Minibinder variants against a putative GntR-family transcriptional regulator

The target is a putative GntR-family transcriptional regulator: MAIPAERPQLSEEVAATLRGRIMSGDLRPGARIRLEEVAAQLGVSITPVREALLTLRGEDMVELEPRKGYVVSPLSKQDVIDLFQLQGNIAGELAARVAERITGPQLTEITLADRALARAARARRTGDIERLEFEFHRSINLVAQARKLSWFLHVATRYTPARFYAADPAWRDGMRDDHEALLAAFGAHDAATARAVMTRHFTDGAELLVKHLDELGIWA

Starting binder: MNFSRRALRAFFRLFYTAYKLYMQAEGISFDSPDTPAAIEFKNLFRELFGLSPSYDLNEFLKD

Backbone model:
């Protein structure tokens, strides 16, 4: 099975931005997405925006309407809950395998990465938090040596609105507590605790997002 | 992990579409659900979700 290459395209960056806006409710169901406006906002040409919208249409995130152009698809509360439960289940399994396999040097490396993330969280540097959180999970998942399972998680997490979470104080505090518990579980080779903490990390995140989207009244 | 059939269908369509696009970018045939890569992917999906080896995933590709 082929693993995605690390050669990001501009269209994939645009798609990721739009996914985040849709999942955070910044782009509401039924809203029109105008290619020229998106291109101007992101400082890119029309071509990568058009490519991104084709990708998002294939993912059922947007629909092409005869007179409106691209519009944001309906968003189901149950679909969001199910998606984050799936993320938690996969990430939990990976964390359990990490706890079983992790070496001292690997734990040291991951701990240093987490310290950088803790500093970014204290400084409220939202962009750094997004990047370092992604990198923390990636470094952990590499230890599990489960490339196919990691790929499923990667696909599922494309729909996680990382910017929303990084900007949310309750999420940041919970993330710090979860990482502390994970590192302790890894050091103790405690697979059951690692699984539970990582699963809760994602399902608690889902609760925060669902509450936010409830308040926006965006459900189909 | 007990997802409804509706959720399984949605997940399968998501992952199948993502994997198909990835295979196309790599120049690997994914023209139908019966290509070797598609068959391998369906088996991995069944394993991930605890489905029987014969669970009919092709039904999820129908509109």
């Amino acid at each position: 099975m082929a693993i995605p290459a690390e050669r990001p395209q501009l269209s994939e960056e645009v798609a990721a931005t739009l996914r985040g806006r849709i999942m955070s409710g910044d782009l509401r169901p039924g809203a029109r997405i105008r290619l020229e406006e998106v291109a101007a906002q992101l400082g890119v040409s029309i071509t990568p925006v058009r490519e991104a919208l084709l990708t998002l249409r294939g993912e059922d995130m947007v629909e092409l309407e005869p007179r409106k152009g691209y519009v944001v698809s309906p968003l189901s509360k149950q679909d969001v809950i199910d998606l984050f439960q799936l993320q938690g289940n996969i990430a939990g399994e990976l964390a359990a395998r990490v706890a079983e396999r992790i070496t001292g040097p690997q734990l040291t490396e991951i701990t240093l990465a987490d310290r950088a993330l803790a500093r970014a969280a204290r400084a409220r540097r939202t962009g750094d938090i997004e990047r370092l959180e992604f990198e923390f999970h990636r470094s952990i998942n590499l230890v599990a040596q489960a490339r196919k399972l990691s790929w499923f998680l990667h696909v599922a997490t494309r729909y996680t609105p990382a910017r929303f979470y990084a900007a949310d104080p309750a999420w940041r505090d919970g993330m710090r507590d979860d990482h502390e518990a994970l590192l302790a579980a890894f050091g103790a080779h405690d697979a059951a605790t690692a699984r539970a903490v990582m699963t809760r990390h994602f399902t608690d995140g889902a609760e925060l997002l669902v509450k936010h989207l409830d308040e926006l009244g965006i459900w189909a | 992990m007990n997802f409804s059939r509706r959720a399984l269908r949605a997940f399968f369509r998501l992952f199948y579409t993502a994997y198909k696009l990835y295979m196309q970018a790599e120049g690997i045939s994914f023209d139908s659900p019966d290509t070797p890569a598609a068959i391998e992917f369906k088996n991995l999906f069944r394993e991930l979700f605890g489905l029987s080896p014969s669970y009919d995933l092709n039904e999820f590709l129908k509109d």

Every structure and outcome here comes from computation, not from measurement.

1. Is binding to the target diminished in the F11L+A18W variant? Yes, predicted binding falls sharply, and the start remains the running best. Binder F11 originally rests against target D82, L83 and L86, and binder A18 against target W151 and V155. Leucine shrinks the first side chain while tryptophan greatly enlarges the second. The variant cannot be placed reliably on the target, so neither replacement can be singled out.

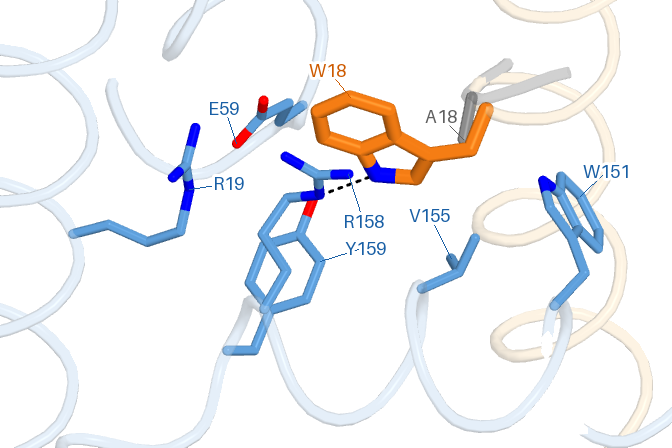
A18W, with the old side chain in gray, the new one in orange, and target residues including W151, V155 and R158 in blue. Here and below, any dashes link polar atoms that lie close in one sampled model; only those that persist from model to model count as bonds in the text.

2. Would F15Y+A18L be a step backward for this binder? Yes, modelled binding worsens greatly, and no dependable complex emerges. Binder F15, on helix 1, normally sits among target L86, F152, V155 and A156. Burying a tyrosine hydroxyl in that nonpolar patch could be costly, although the larger leucine at binder position 18 may contribute.

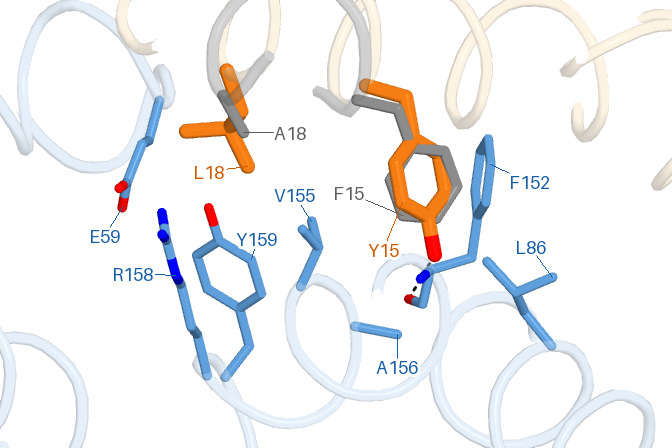
F15Y+A18L near target L86, F152, V155 and A156.

3. Does the F41V+L44V variant bind the target less well than the running best? Yes, less well, by prediction. On binder helix 2, F41 lies against target W151 and F152, whereas V41 only grazes F152. Binder position 44 trades target M1 and K148 for F152. A short valine probably cannot supply the aromatic packing of F41, though the two replacements are not separated.

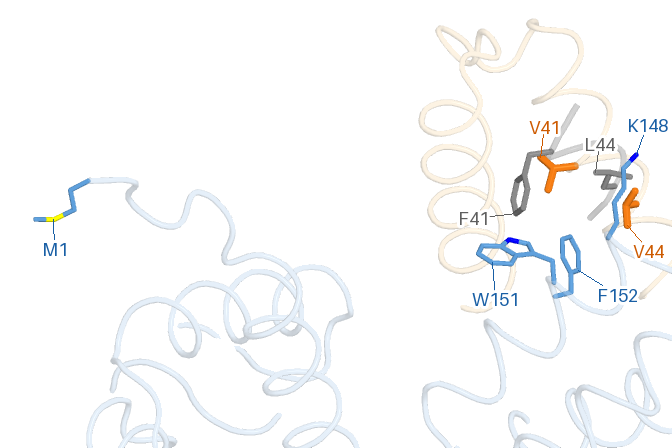
F41V+L44V beside target M1, K148, W151 and F152.

4. Is the A10R+Y22F variant expected to keep, gain or lose binding? It is likely to gain a great deal, and it becomes the running best. Binder R10 reaches target D79, where alanine had no lasting contact. Binder Y22 touched target A2, I3 and P4 and hydrogen-bonded to the I3 backbone, and F22 holds none of these steadily here. Elsewhere, binder R9 gains a salt bridge to target D60, and binder R13 gains hydrogen bonds to the backbone of target R57 and G58. Better polar contact along helix 1 may explain the gain, but the credit belongs to the pair.

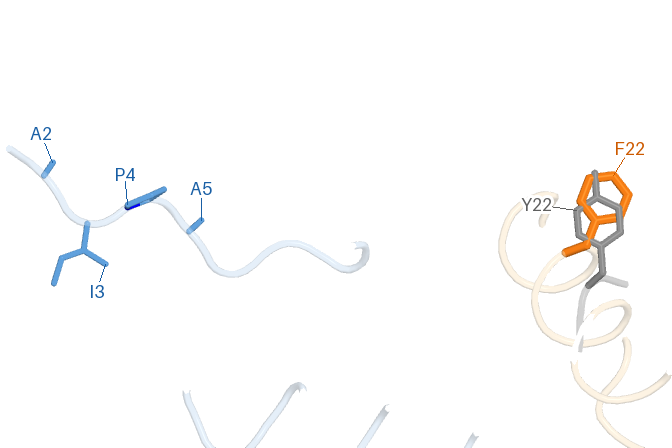
Y22F beside target A2, I3, P4 and A5.

5. Is binding diminished in the F3L+F49I variant? Yes, it is predicted to be greatly diminished. Binder F3, in the opening loop, meets target D82 and L86, but L3 keeps only D82. Binder I49 still reaches target L86, as F49 did, while binder T17 loses target T55 and G58. Removing both rings may leave the surface around L86 poorly covered.

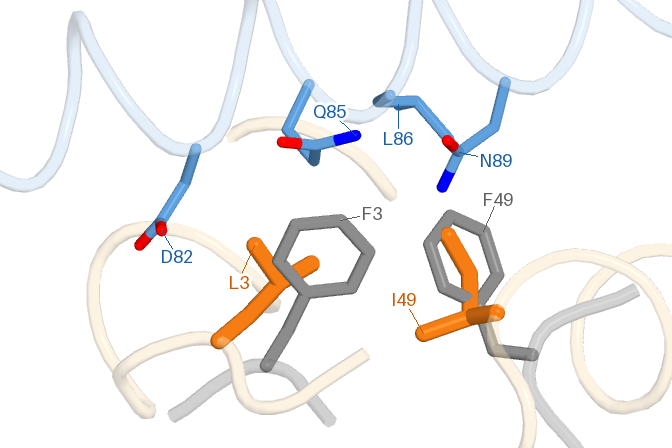
F3L+F49I near target D82, Q85, L86 and N89.

6. Would A18F+F49L be a step backward? Yes, computed binding is far worse. The replacements add bulk where binder A18 meets target W151 and V155, and remove a ring where binder F49 meets target L86. With no trustworthy bound arrangement, the contacts cannot show which matters more.

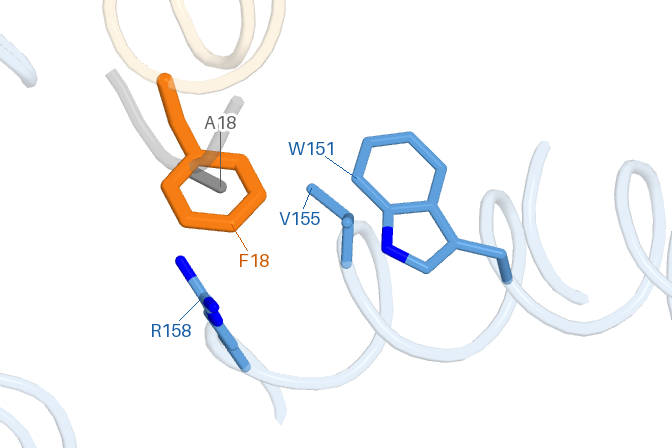
A18F beside target W151, V155 and R158.

7. Does the F15Y+A18G variant bind less well than the running best? Yes, it is expected to bind far less well, and its position on the target is uncertain. Glycine removes the binder methyl group facing target W151 and V155 and tends to destabilize helices. F15Y has now fared badly alongside both a larger and a smaller residue 18, which suggests, without proving, that its hydroxyl suits the nonpolar patch poorly.

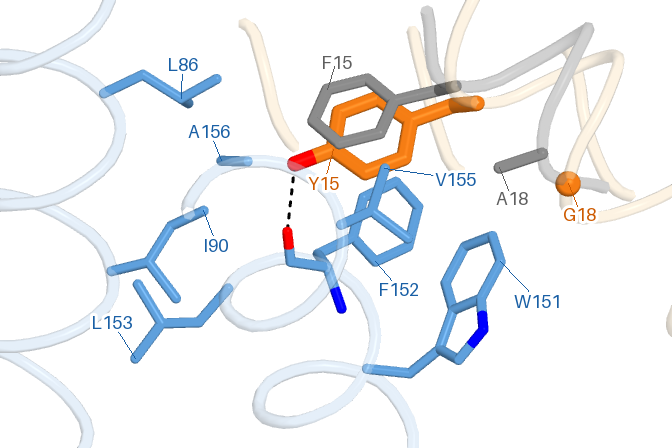
F15Y+A18G near target L86, W151, F152, V155 and A156.

8. Should we expect L14I+L44A to keep, gain or lose binding? It is likely to gain, and both replacements join A10R+Y22F in the running best. Binder I14 lies against target Y159, just as leucine did. Binder L44 leaned on target K148, while A44 only brushes target M1, K148 and F152. These contacts do not explain the improvement.

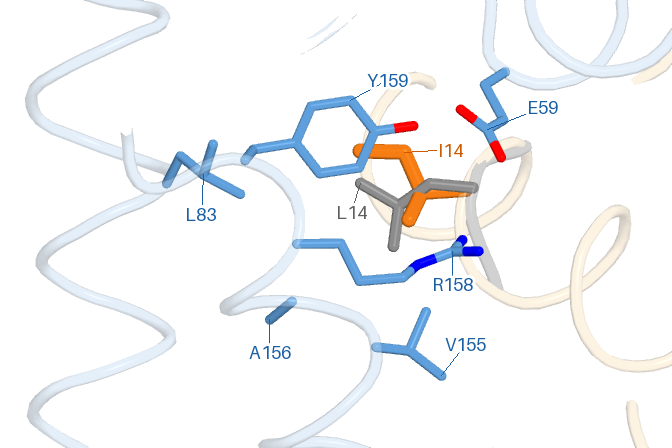
L14I near target E59, L83, V155 and Y159.

9. Is binding diminished in the F22V+F41W variant? Yes, predicted binding is diminished. In the current running best, binder F22 does meet target A2, I3 and P4, and valine retains only P4. Binder F41 fits against target M1, W151 and F152, whereas tryptophan merely skims the latter two. Both sites lose packing, so a larger ring does not guarantee a closer fit.

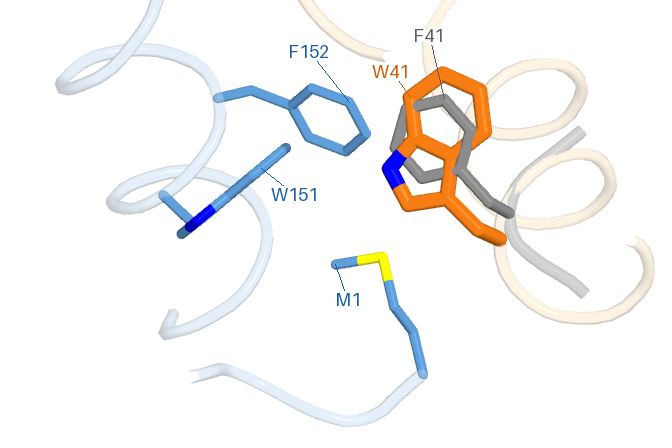
F41W beside target M1, W151 and F152.

10. Would F11L+T17S set this binder back? Yes, modelled binding worsens. Binder L11 keeps target L86 but gives up D82 and L83. Binder T17 sat against target T55, G58 and E59 and hydrogen-bonded to the G58 backbone, while serine hardly reaches them. Binder R13 also loses its hydrogen bonds to the target backbone. The smaller side chains may seat helix 1 less firmly.

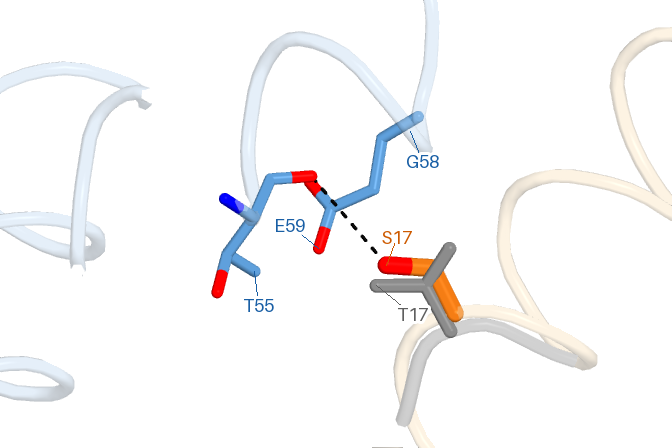
T17S beside target T55, G58 and E59.

11. Does the M1L+R10G variant bind less well than the running best? No, about as well in the prediction, but it is not carried forward. Binder L1 takes over methionine's contact with target N89, while G10 forfeits the salt bridge that R10 now makes with target D79. That bridge appears dispensable here, a reason not to credit R10 alone for trial 4.

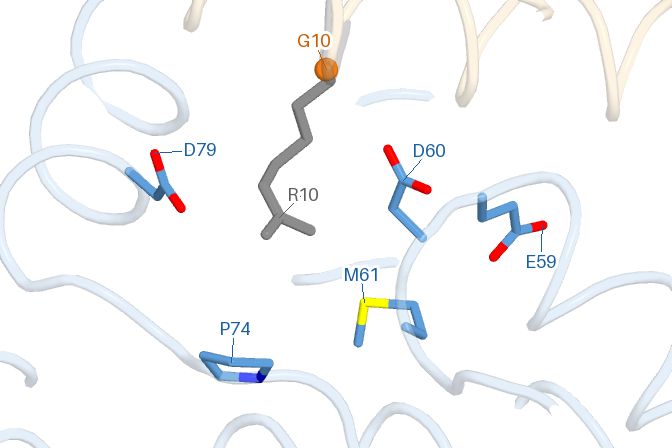
R10G near target D60, M61, P74 and D79.

12. Is A7Y+F49Y expected to keep, gain or lose binding? It is likely to lose heavily, with no convincing complex to inspect. Binder A7 lies against target D82, where tyrosine may be too bulky. F49Y adds a hydroxyl to a binder ring that faces the target's nonpolar L86. Either or both could be responsible.

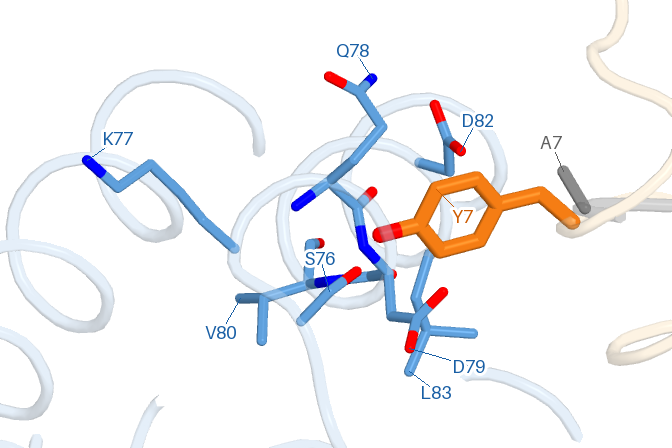
A7Y, laid onto the earlier design's pose, near target S76, D79, D82 and L83.

13. Is binding diminished in the R6L+A18Y variant? No, predicted binding is essentially undiminished, and the running best stands. Binder L6 loses arginine's salt bridge to target D79. Binder Y18 keeps alanine's contacts with target W151 and V155, adds packing against target R158, and hydrogen-bonds to target E6 and R158. Binder E26 also pairs with target R7, so gains may offset the loss. Position 18 can evidently hold a large residue in this setting, so bulk there is not a sufficient explanation for trials 1, 2 and 6.

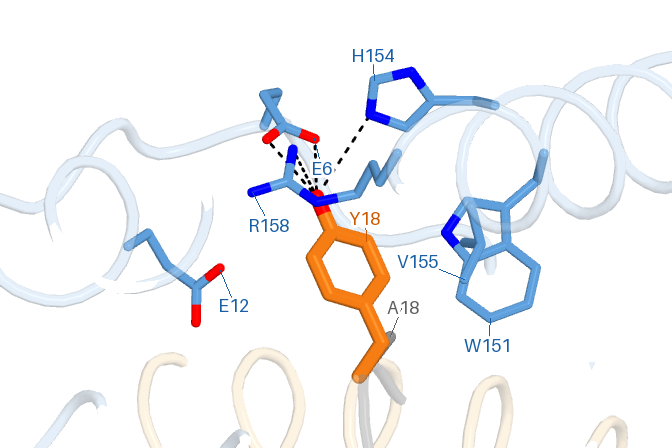
A18Y among target E6, W151, V155 and R158.

14. Would R13A+L48I be a step backward? No, the prediction is more like standing still, and neither replacement is kept. Binder R13 hydrogen-bonded to the backbone of target R57 and G58 and formed a salt bridge with D60, but alanine scarcely touches that stretch. Binder I48 keeps target F152 and adds L149. Either the extra nonpolar packing compensates, or these polar links contribute little.

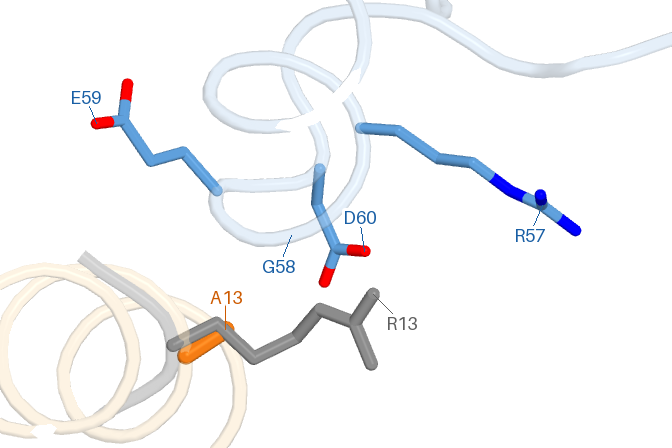
R13A beside target R57, G58, E59 and D60.

15. Does the I14F+L48W variant bind less well than the running best? Yes, far less well, as computed. Binder F14 extends beyond target Y159 to E59, M61 and L83, and binder W48 beyond target F152 to I90 and L149. However, binder R13 loses its salt bridge to target D60, and binder F41 loses target F152. The bulky rings may win their new contacts by disturbing the surrounding fit.

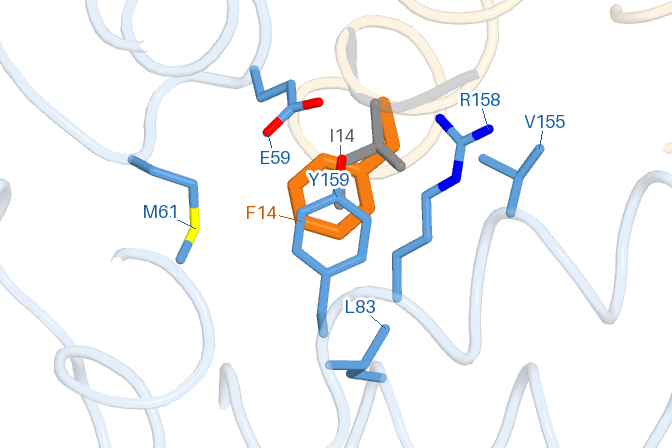
I14F among target E59, M61, L83 and Y159.

16. Should F15M+F41D keep, gain or lose binding? A large loss is likely, and the variant finds no reliable placement. Binder F15 and F41 both meet target F152, from different helices. Methionine swaps a flat ring for a flexible chain, and aspartate brings a charge to a site facing target M1, W151 and F152. Together they probably undo much of the hydrophobic packing.

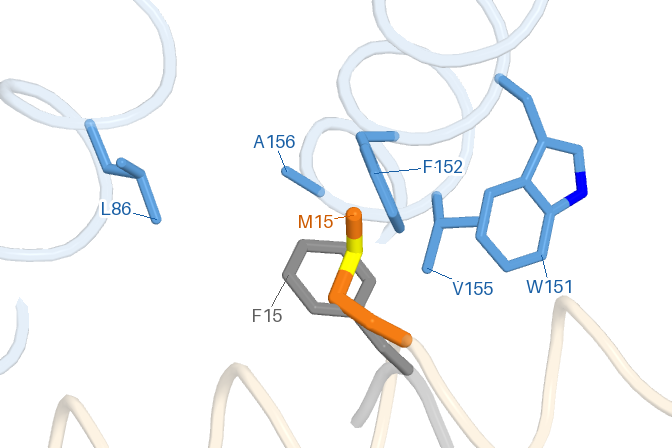
F15M near target L86, W151, F152, V155 and A156.

17. Is binding diminished in the R9I+R13K variant? No, it is predicted to stay about the same, and the running best is unchanged. Binder I9 gives up arginine's salt bridge to target D60. Binder K13 preserves its own bridge to D60 but lacks the hydrogen bonds to the backbone of target R57 and G58. Those links again appear nonessential.

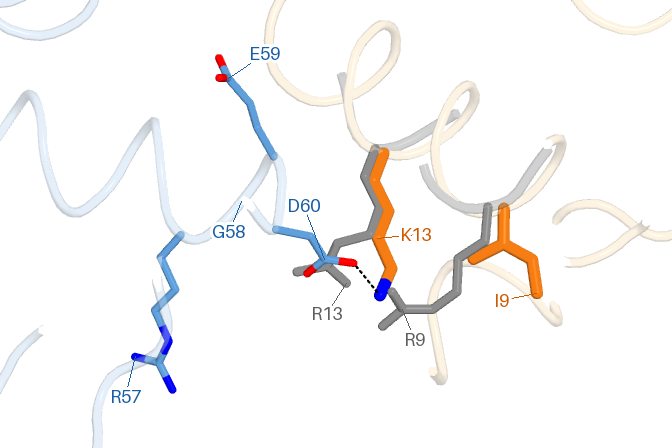
R9I+R13K beside target R57, G58, E59 and D60.

The best design overall is that of trial 8, which carries A10R+L14I+Y22F+L44A and is predicted to bind far better than the start: MNFSRRALRRFFRIFYTAYKLFMQAEGISFDSPDTPAAIEFKNAFRELFGLSPSYDLNEFLKD

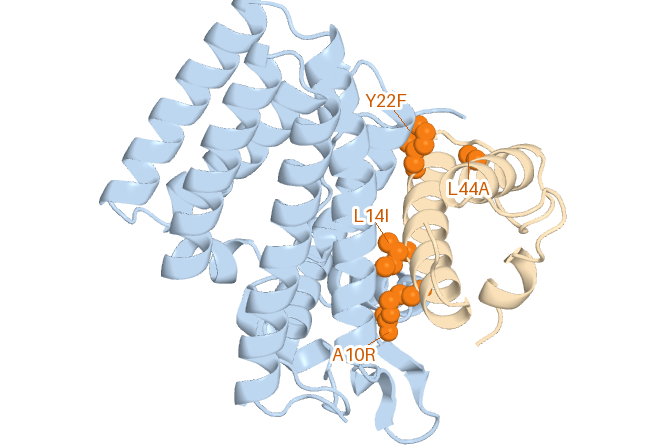
The whole final complex, with the target in pale blue, the binder in pale orange, and side chains that differ from the start as orange spheres.

The predictions favor a binder that covers the target's nonpolar surface around L86, W151, F152 and V155 with phenylalanines at binder positions 3, 11, 15, 41 and 49. They also favor a ring at binder position 22 for the target's N-terminal loop, threonine at 17 beside target G58, and alanine at 7. Medium aliphatic side chains suit binder positions 14 and 48, and alanine suffices at 44. Because every trial pairs its replacements, these preferences remain inferences.

Arginines at binder positions 6, 9, 10 and 13 complement target D60 and D79, yet each is replaced in some variant with little predicted change. Binder position 18 accepts alanine or, alongside R6L, a hydrogen-bonding tyrosine, while variants with tryptophan, phenylalanine, leucine or glycine there fare poorly. The predictions disfavor trimming the interface phenylalanines, adding hydroxyls at binder positions 15 or 49, placing a charge or tryptophan at 41, and enlarging 14 and 48 together.